A tryptophan, flanked in its helix by a tyrosine, is the most distinctive residue of the site considered here. The target is a gammaproteobacterial integrase, possibly a single domain of it, and the binder is a nanobody. Nothing here is measured: every structure and every effect on binding is predicted.

Target sequence: MEQWVRERVDTYLRHGGKTSRRAMVKRLIAILLDIRQYEPGVRQPPQIGRAHIHRYWARQSQLADRTRQDHWYALCLLWALLERPGEPPKPPLV

Starting nanobody: QVQLQESGGGSVQAGGSLTLSCAASGYTFSRHAMGWFRQAPGKENEGVAAISSSGGSTTYADSVKGRFTISRDNAKDTVYLRMNSLKPEDTAIYYCASLILGGLSPEFVLYWGQGTQVTVSS

Backbone model:
Amino acid sequence: MEQWVRERVDTYLRHGGKTSRRAMVKRLIAILLDIRQYEPGVRQPPQIGRAHIHRYWARQSQLADRTRQDHWYALCLLWALLERPGEPPKPPLV
Amino acid sequence: QVQLQESGGGSVQAGGSLTLSCAASGYTFSRHAMGWFRQAPGKENEGVAAISSSGGSTTYADSVKGRFTISRDNAKDTVYLRMNSLKPEDTAIYYCASLILGGLSPEFVLYWGQGTQVTVSS
């Protein structure tokens, strides 16, 4: 998980303005580790589908709205790195 | 390896026009929103224009609205910025960018281009 992300974000981090880009990458890695822990078929980020993200949001139902939005931005980074069309599933009530 | 290469910059008199081009390679261009950003000497980077992956939705900074037009050609992996009615205040380095999310915030940039200078003389 972590190495897959770090291999693909070098340019993103190098051109980063502030620590916010590093915080986004750390947040994405934490999300991916949570999904791997709860999803037996997920070993690497390309195996993550929309259903995994919906179940992730169900596990995070107690996070504040601002925190869930920050997590969604990190998932947008994941979608872009995976070159997927559209956007990841949004958190409920965002 | 992702590359974004701008071209079409240069010097022009106030009231003139330029068209910037940005050729993309090393990733699936048609799946990403694109934008143009600029940085004048001693100023912060600002978003100028953004276009959705399909080209169906565009956003402009208020300072360029009505004068600049962003467009894209997904068959050629190229994004354009047509700049009309140029003013000395438009003098800056212009950067093409691939975006993780549509918008004018630099925080949404995934890949940056090399930059091209635009100079507008009065």

Residues are numbered sequentially along each chain, without an antibody numbering scheme. Each variant is built on and compared with the current lead, initially the starting nanobody.

## Variant 1

Lysine in place of His32 alters the binder's CDR1, whose contacts are unknown because the starting complex cannot be modelled reliably. Predicted binding is about the same, and the lead stands. Lys32 rests against the target's Ala80 and hydrogen-bonds to its backbone, without evident benefit.

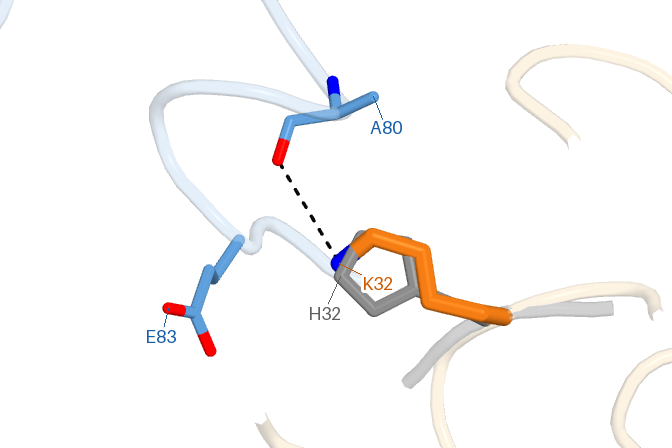
Lysine (orange) in place of His32 (gray), with target Ala80 and Glu83 (blue). Dashes in these pictures mark polar contacts in a single prediction; the description keeps to bonds found in a majority of the models.

## Variant 2

Leucine in place of Ile100 alters the binder's CDR3, where contacts are likewise undefined. Computed engagement is comparable, so the lead is unchanged. The placement remains uncertain, revealing little about this position.

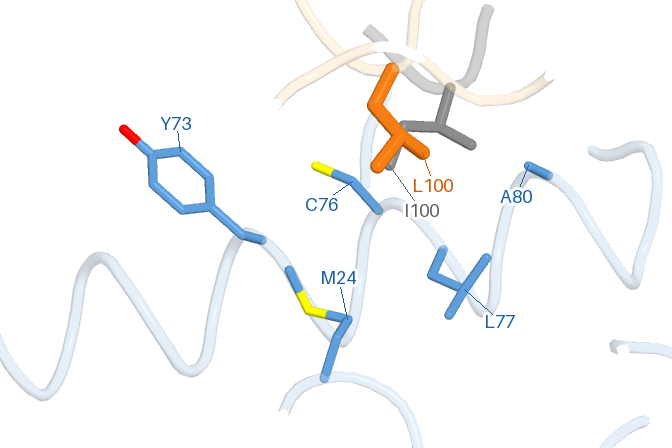
Leucine in place of Ile100, with target Cys76, Leu77 and Ala80.

## Variant 3

Histidine in place of Pro106 changes another CDR3 residue without established partners. Predicted affinity rises, and this variant becomes the current lead. A credible complex emerges, with the His106 backbone hydrogen-bonded to the target's Arg21. Removing proline's ring may let the loop adopt a suitable shape.

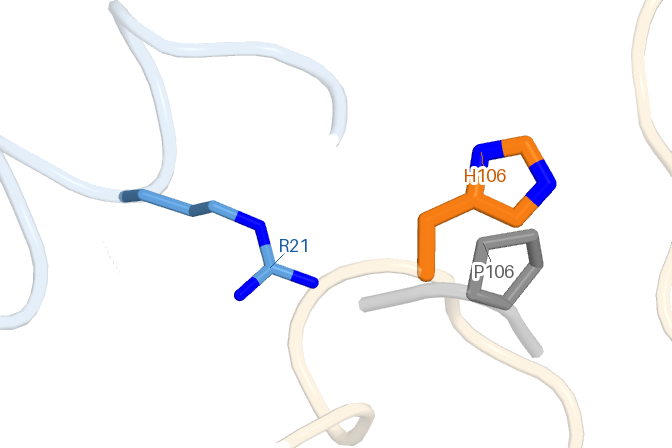
Histidine in place of Pro106, with target Arg21.

## Variant 4

Arginine in place of Ile100 changes a binder side chain that now lies against the target's Leu77 and Ala80. The modelled grip is far looser, and the mutation is dropped. No reliable placement survives, plausibly because this nonpolar patch accommodates a charge poorly.

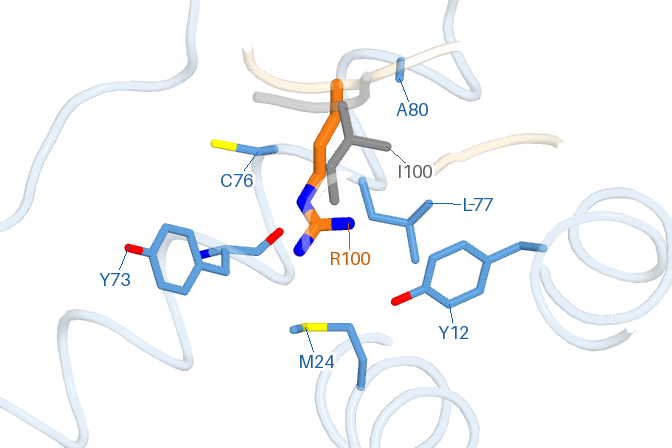
Arginine in place of Ile100, with target Tyr12, Leu77 and Ala80.

## Variant 5

Leucine in place of Ile100, which touches the target's Leu77 and Ala80, is now tested alongside the binder's His106. The mutation is predicted to be harmful and is set aside. The complex again becomes uncertain. Since these residues are isomers, shape probably matters as well as hydrophobicity.

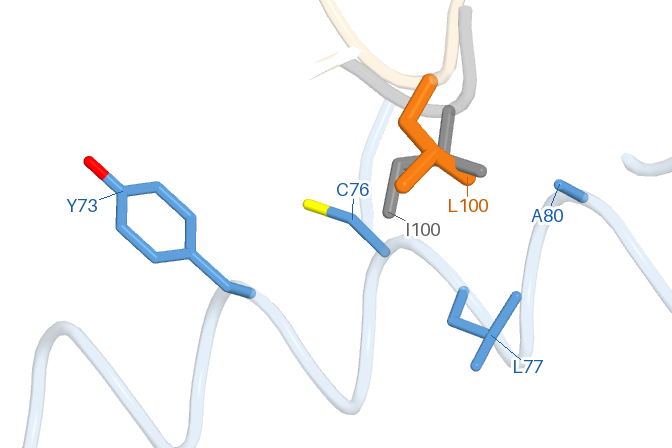
Leucine in place of Ile100, with target Tyr73, Leu77 and Ala80.

## Variant 6

Isoleucine in place of Arg31 removes a CDR1 hydrogen bond to the backbone of the target's Glu83. The binder gains predicted affinity, and the mutation is carried forward. Ile31 lies along the target's Glu83, Arg84 and Pro85. Nonpolar packing may suit this loop better than a positive charge near Arg84.

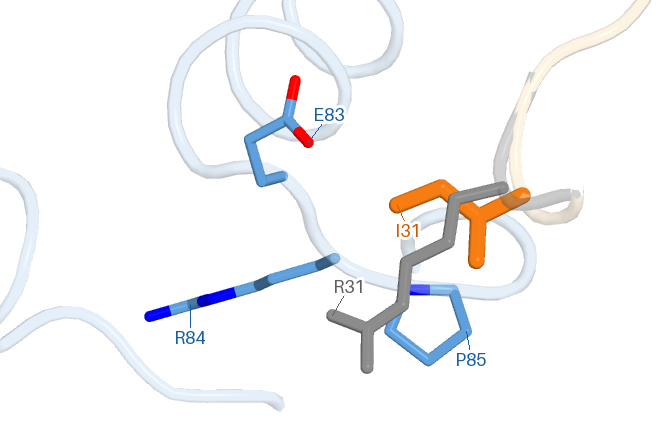
Isoleucine in place of Arg31, with target Glu83, Arg84 and Pro85.

## Variant 7

Phenylalanine in place of Ile100 enlarges the binder residue contacting the target's Cys76, Leu77 and Ala80. Modelled in complex, this variant seems a stronger binder and takes the lead. Phe100 keeps Cys76 and Leu77 and exchanges Ala80 for the target's Tyr12, which the binder's Leu110 stops packing against. The ring probably fills the space between these helices better.

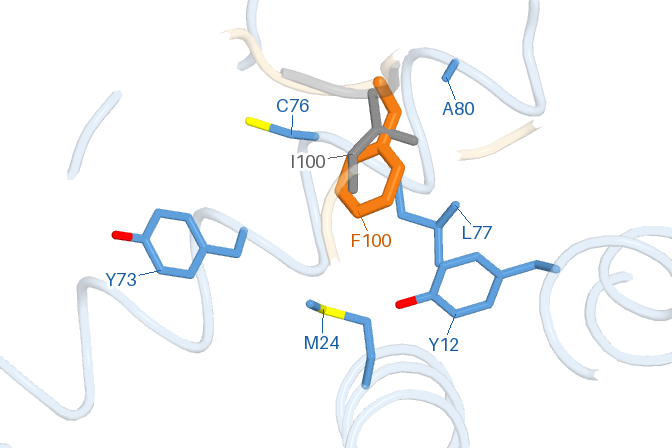
Phenylalanine in place of Ile100, with target Tyr12, Cys76 and Leu77.

## Variant 8

Leucine in place of Phe100 removes the binder's ring from the target's Tyr12, Cys76 and Leu77. Predicted engagement is greatly reduced, so phenylalanine stays. Leu100 reaches only Cys76, and the backbones of the binder's His106 and Glu107 lose their hydrogen bonds to the target's Arg21 and Tyr12. New contacts from the binder's Leu110 and Tyr111 suggest a shifted, poorer fit.

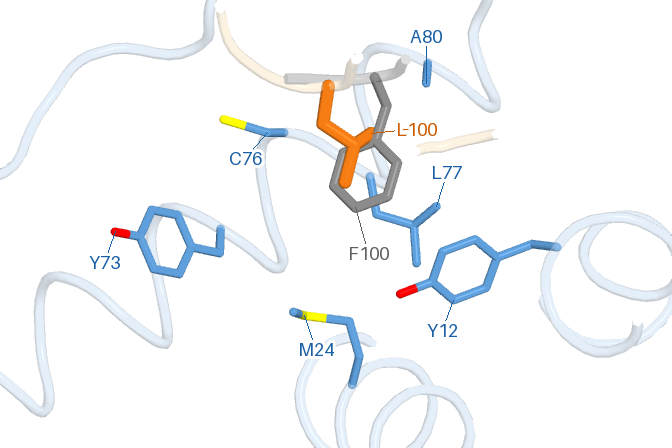
Leucine in place of Phe100, with target Tyr12, Cys76 and Leu77.

## Variant 9

Leucine in place of Val109 changes a binder residue whose backbone hydrogen-bonds to the target's Arg21. Computed affinity falls below that of the current lead, which is retained. The bond persists, leaving the decline unexplained by contacts. Valine's branching close to the backbone may help hold the loop's shape.

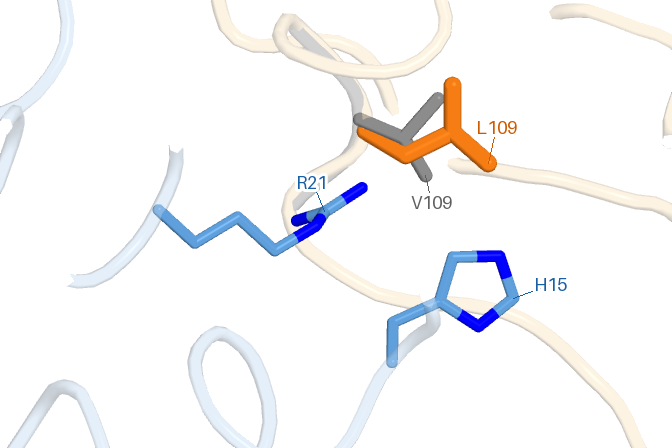
Leucine in place of Val109, with target His15 and Arg21.

## Variant 10

Tryptophan in place of Phe108 enlarges the binder ring that meets the target's Tyr73. The predicted grip is looser, and Phe108 is kept. Trp108 still meets Tyr73, but the neighbouring Glu107 loses its backbone hydrogen bond to the target's Tyr12, suggesting that the added bulk displaces the loop.

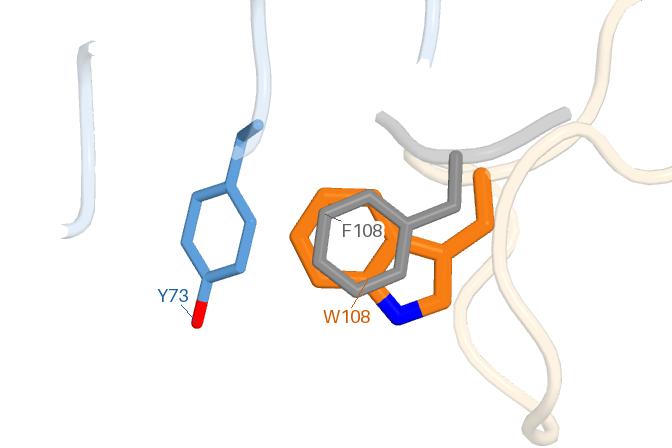
Tryptophan in place of Phe108, with target Tyr73.

## Variant 11

The binder receives leucine in place of Gly102 and threonine in place of Glu107. Gly102 has no persistent target contact, while Glu107 touches the target's Ser20 and Met24 and bonds to Tyr12 through its own backbone. The pair is predicted to be beneficial, and both enter the lead. Thr107 keeps the backbone bond and adds a hydrogen bond to Ser20, whereas Leu102 finds no steady partner. The new bond could help, but neither mutation can be credited separately.

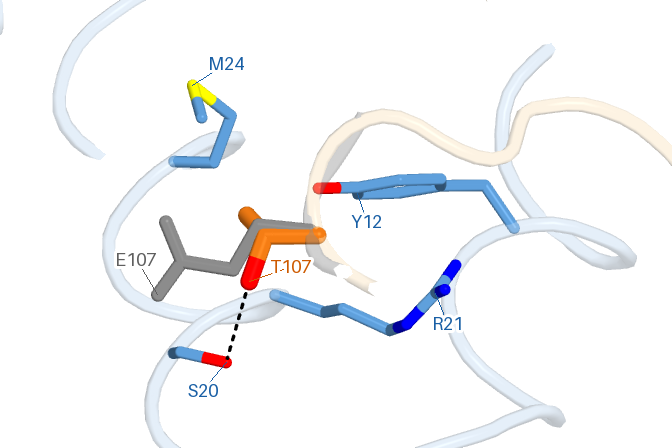
Threonine in place of Glu107, with target Tyr12, Ser20 and Met24.

## Variant 12

Isoleucine in place of Phe100 restores the original binder residue where the ring touches the target's Tyr12, Cys76 and Leu77. The binder loses much predicted affinity, and the reversion is discarded. Ile100 contacts only Cys76. The binder's Leu110 returns to Tyr12, but its Thr107 releases the target's Ser20, again suggesting that the ring positions the surrounding loop.

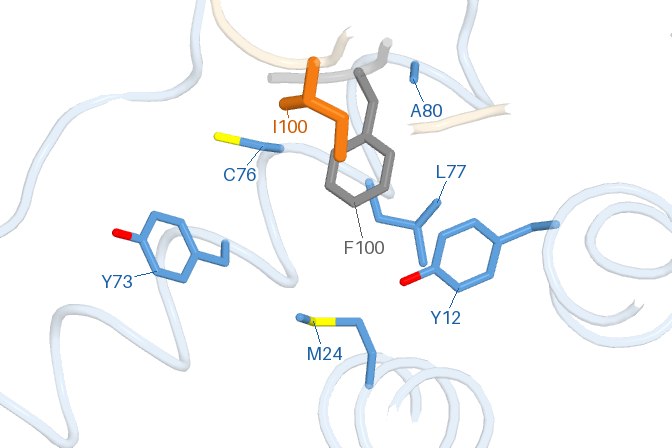
Isoleucine in place of Phe100, with target Tyr12, Met24 and Cys76.

## Variant 13

Isoleucine in place of Phe108 makes the binder's partner for the target's Tyr73 aliphatic. The modelled variant appears a far weaker binder and is not pursued. It cannot be placed reliably. Together with the tryptophan result, this suggests a preference for an aromatic ring of moderate size.

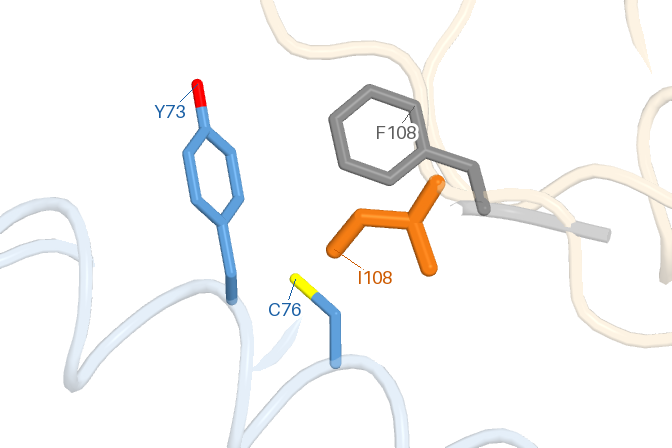
Isoleucine in place of Phe108, with target Tyr73 and Cys76.

## Variant 14

Tryptophan in place of His106 changes a binder residue that touches the target's Gly17 and bonds to Arg21 through its own backbone. Predicted engagement drops sharply, so histidine remains. No dependable complex results. Removing proline is evidently insufficient, and the indole may be too bulky here.

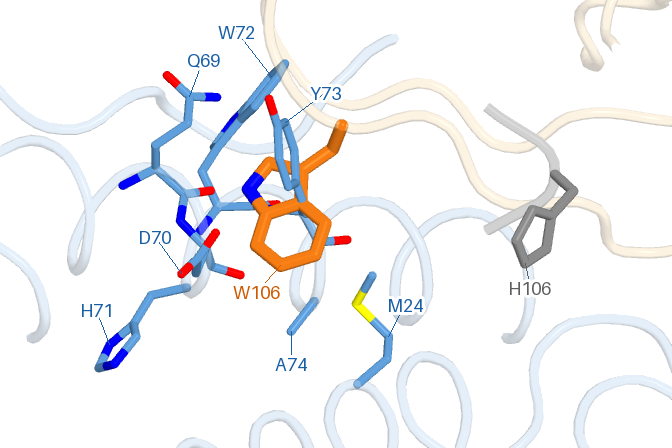
Tryptophan in place of His106, overlaid on the earlier design's pose, with target Met24, Trp72 and Tyr73.

## Variant 15

Asparagine in place of Ile31 puts a polar group where the binder touches the target's Glu83 and Pro85. Expected affinity sinks below that of the current lead, and Ile31 stays. Asn31 retains only Pro85, probably because it offers this loop less nonpolar surface.

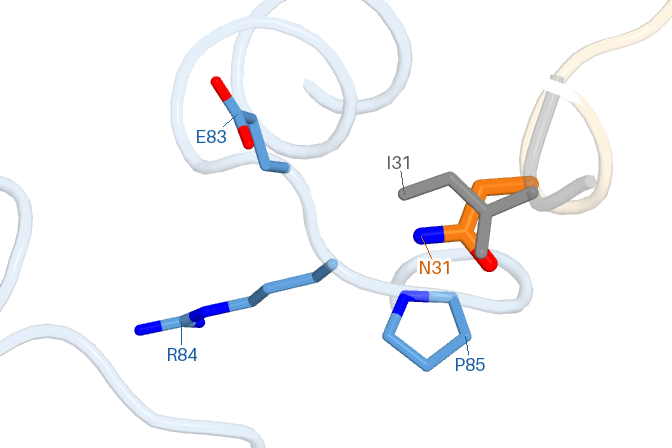
Asparagine in place of Ile31, with target Glu83, Arg84 and Pro85.

## Variant 16

Methionine in place of Phe100 offers the target's Tyr12, Cys76 and Leu77 a flexible chain instead of a ring. The computed grip loosens, and the lead is unchanged. Met100 keeps Cys76 and Leu77 but misses Tyr12. The binder's His106 and Thr107 lose their hydrogen bonds, while its Val2, Leu101 and Leu110 gain contacts. Methionine's reach may replace the ring only partly.

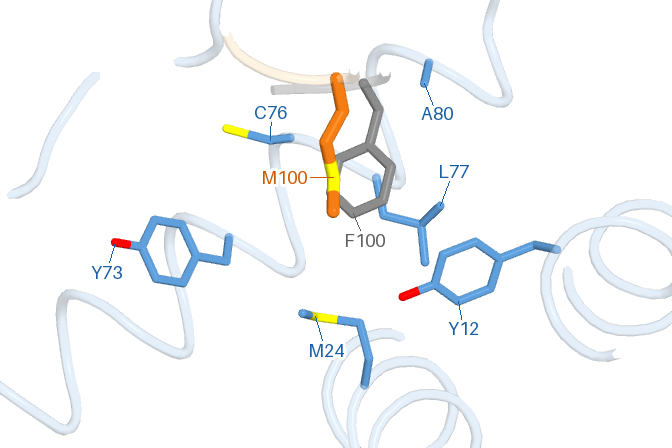
Methionine in place of Phe100, with target Tyr12, Cys76 and Leu77.

## Variant 17

The binder receives leucine in place of Ile31, which contacts the target's Glu83 and Pro85, and tyrosine in place of Leu110, which only grazes the target's Tyr12, Leu77, Ala80 and Leu81. The pair is predicted to be very harmful, and neither is kept. Leu31 touches only Pro85. Tyr110 presses against Tyr12, Leu77 and Leu81 and hydrogen-bonds to the target's Arg8 backbone. The binder's Tyr111 gains the target's Thr11, but Thr107 loses its bond to Ser20. Either mutation could be responsible.

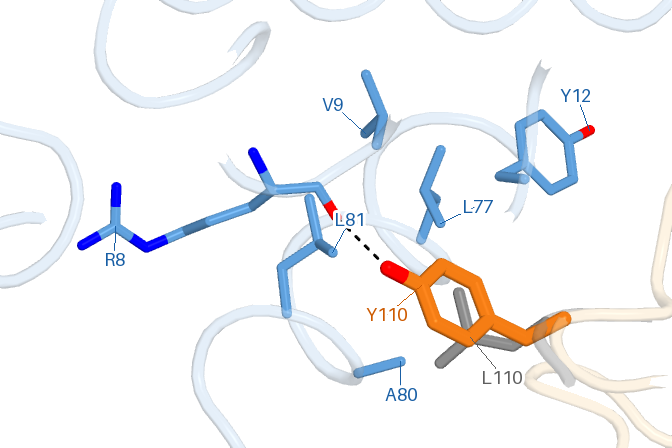
Tyrosine in place of Leu110, with target Arg8, Tyr12, Leu77 and Leu81.

## Variant 18

Tyrosine in place of Leu110 is now the only mutation, again where the binder lightly brushes the target's Tyr12, Leu77, Ala80 and Leu81. The binder loses much computed affinity, so Leu110 stays. Tyr110 forms the same contacts, and the bond from the binder's Thr107 to the target's Ser20 again disappears. Tyrosine alone thus suffices for a large loss, perhaps by crowding the loop out of position.

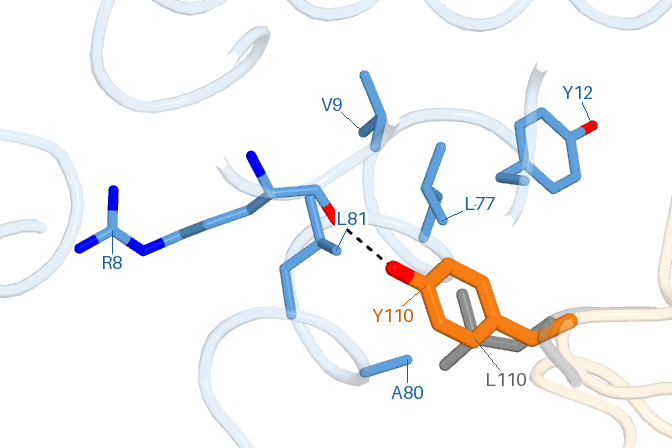
Tyrosine in place of Leu110, with target Arg8, Tyr12, Ala80 and Leu81.

## Variant 19

Serine in place of Gly103 changes a CDR3 residue with no lasting target contact. In the model, this variant seems a stronger binder, and it becomes the lead. Ser103 also lacks a steady partner, but the binder's His32 gains a hydrogen bond to the target's Glu83, and both Phe100 and Phe108 now reach the target's Met24. Serine may act indirectly by restricting the loop's flexibility.

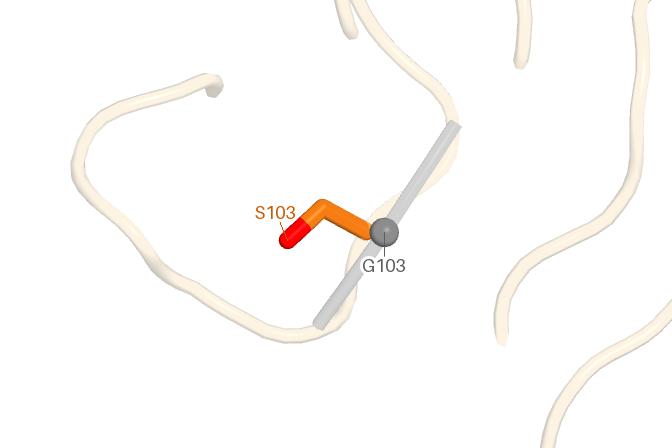
Serine in place of Gly103, with no target residue near enough to show.

## The final design

Variant 19 is the best overall, with a confidently modelled interface and predicted binding far better than at the start. It carries Ile31, Phe100, Leu102, Ser103, His106 and Thr107.

Final nanobody: QVQLQESGGGSVQAGGSLTLSCAASGYTFSIHAMGWFRQAPGKENEGVAAISSSGGSTTYADSVKGRFTISRDNAKDTVYLRMNSLKPEDTAIYYCASLFLLSLSHTFVLYWGQGTQVTVSS

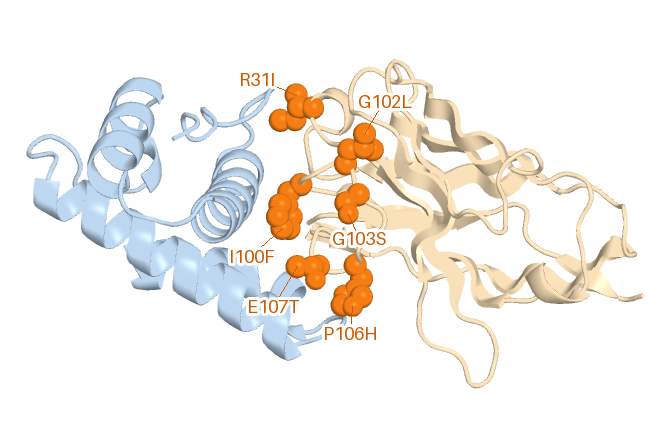
The final complex, with the target pale blue, the binder pale orange and the mutated side chains as orange spheres.

The predictions favor an aromatic core in CDR3: Phe100 against the target's Tyr12, Met24, Cys76 and Leu77, and Phe108 against Met24 and Tyr73. Beside this core, the binder's Leu101 covers the target's Trp72 and Tyr73, and framework Trp112 meets the target's His15, although neither is varied here.

Backbone hydrogen bonds from the binder's His106, Thr107 and Val109 anchor the loop to the target's Arg21 and Tyr12, with Thr107 also bonding to Ser20. Serine is preferred to glycine at binder position 103. In CDR1, the predictions favor nonpolar Ile31 along the target's Glu83 to Pro85, while the binder's Thr28 and His32 hydrogen-bond to Glu83.

On the binder, they disfavor charged or aliphatic residues at 100, arginine or asparagine at 31, proline or tryptophan at 106, isoleucine or tryptophan at 108, leucine at 109 and tyrosine at 110. Added contacts are best avoided when they appear to cost the loop its existing hydrogen bonds.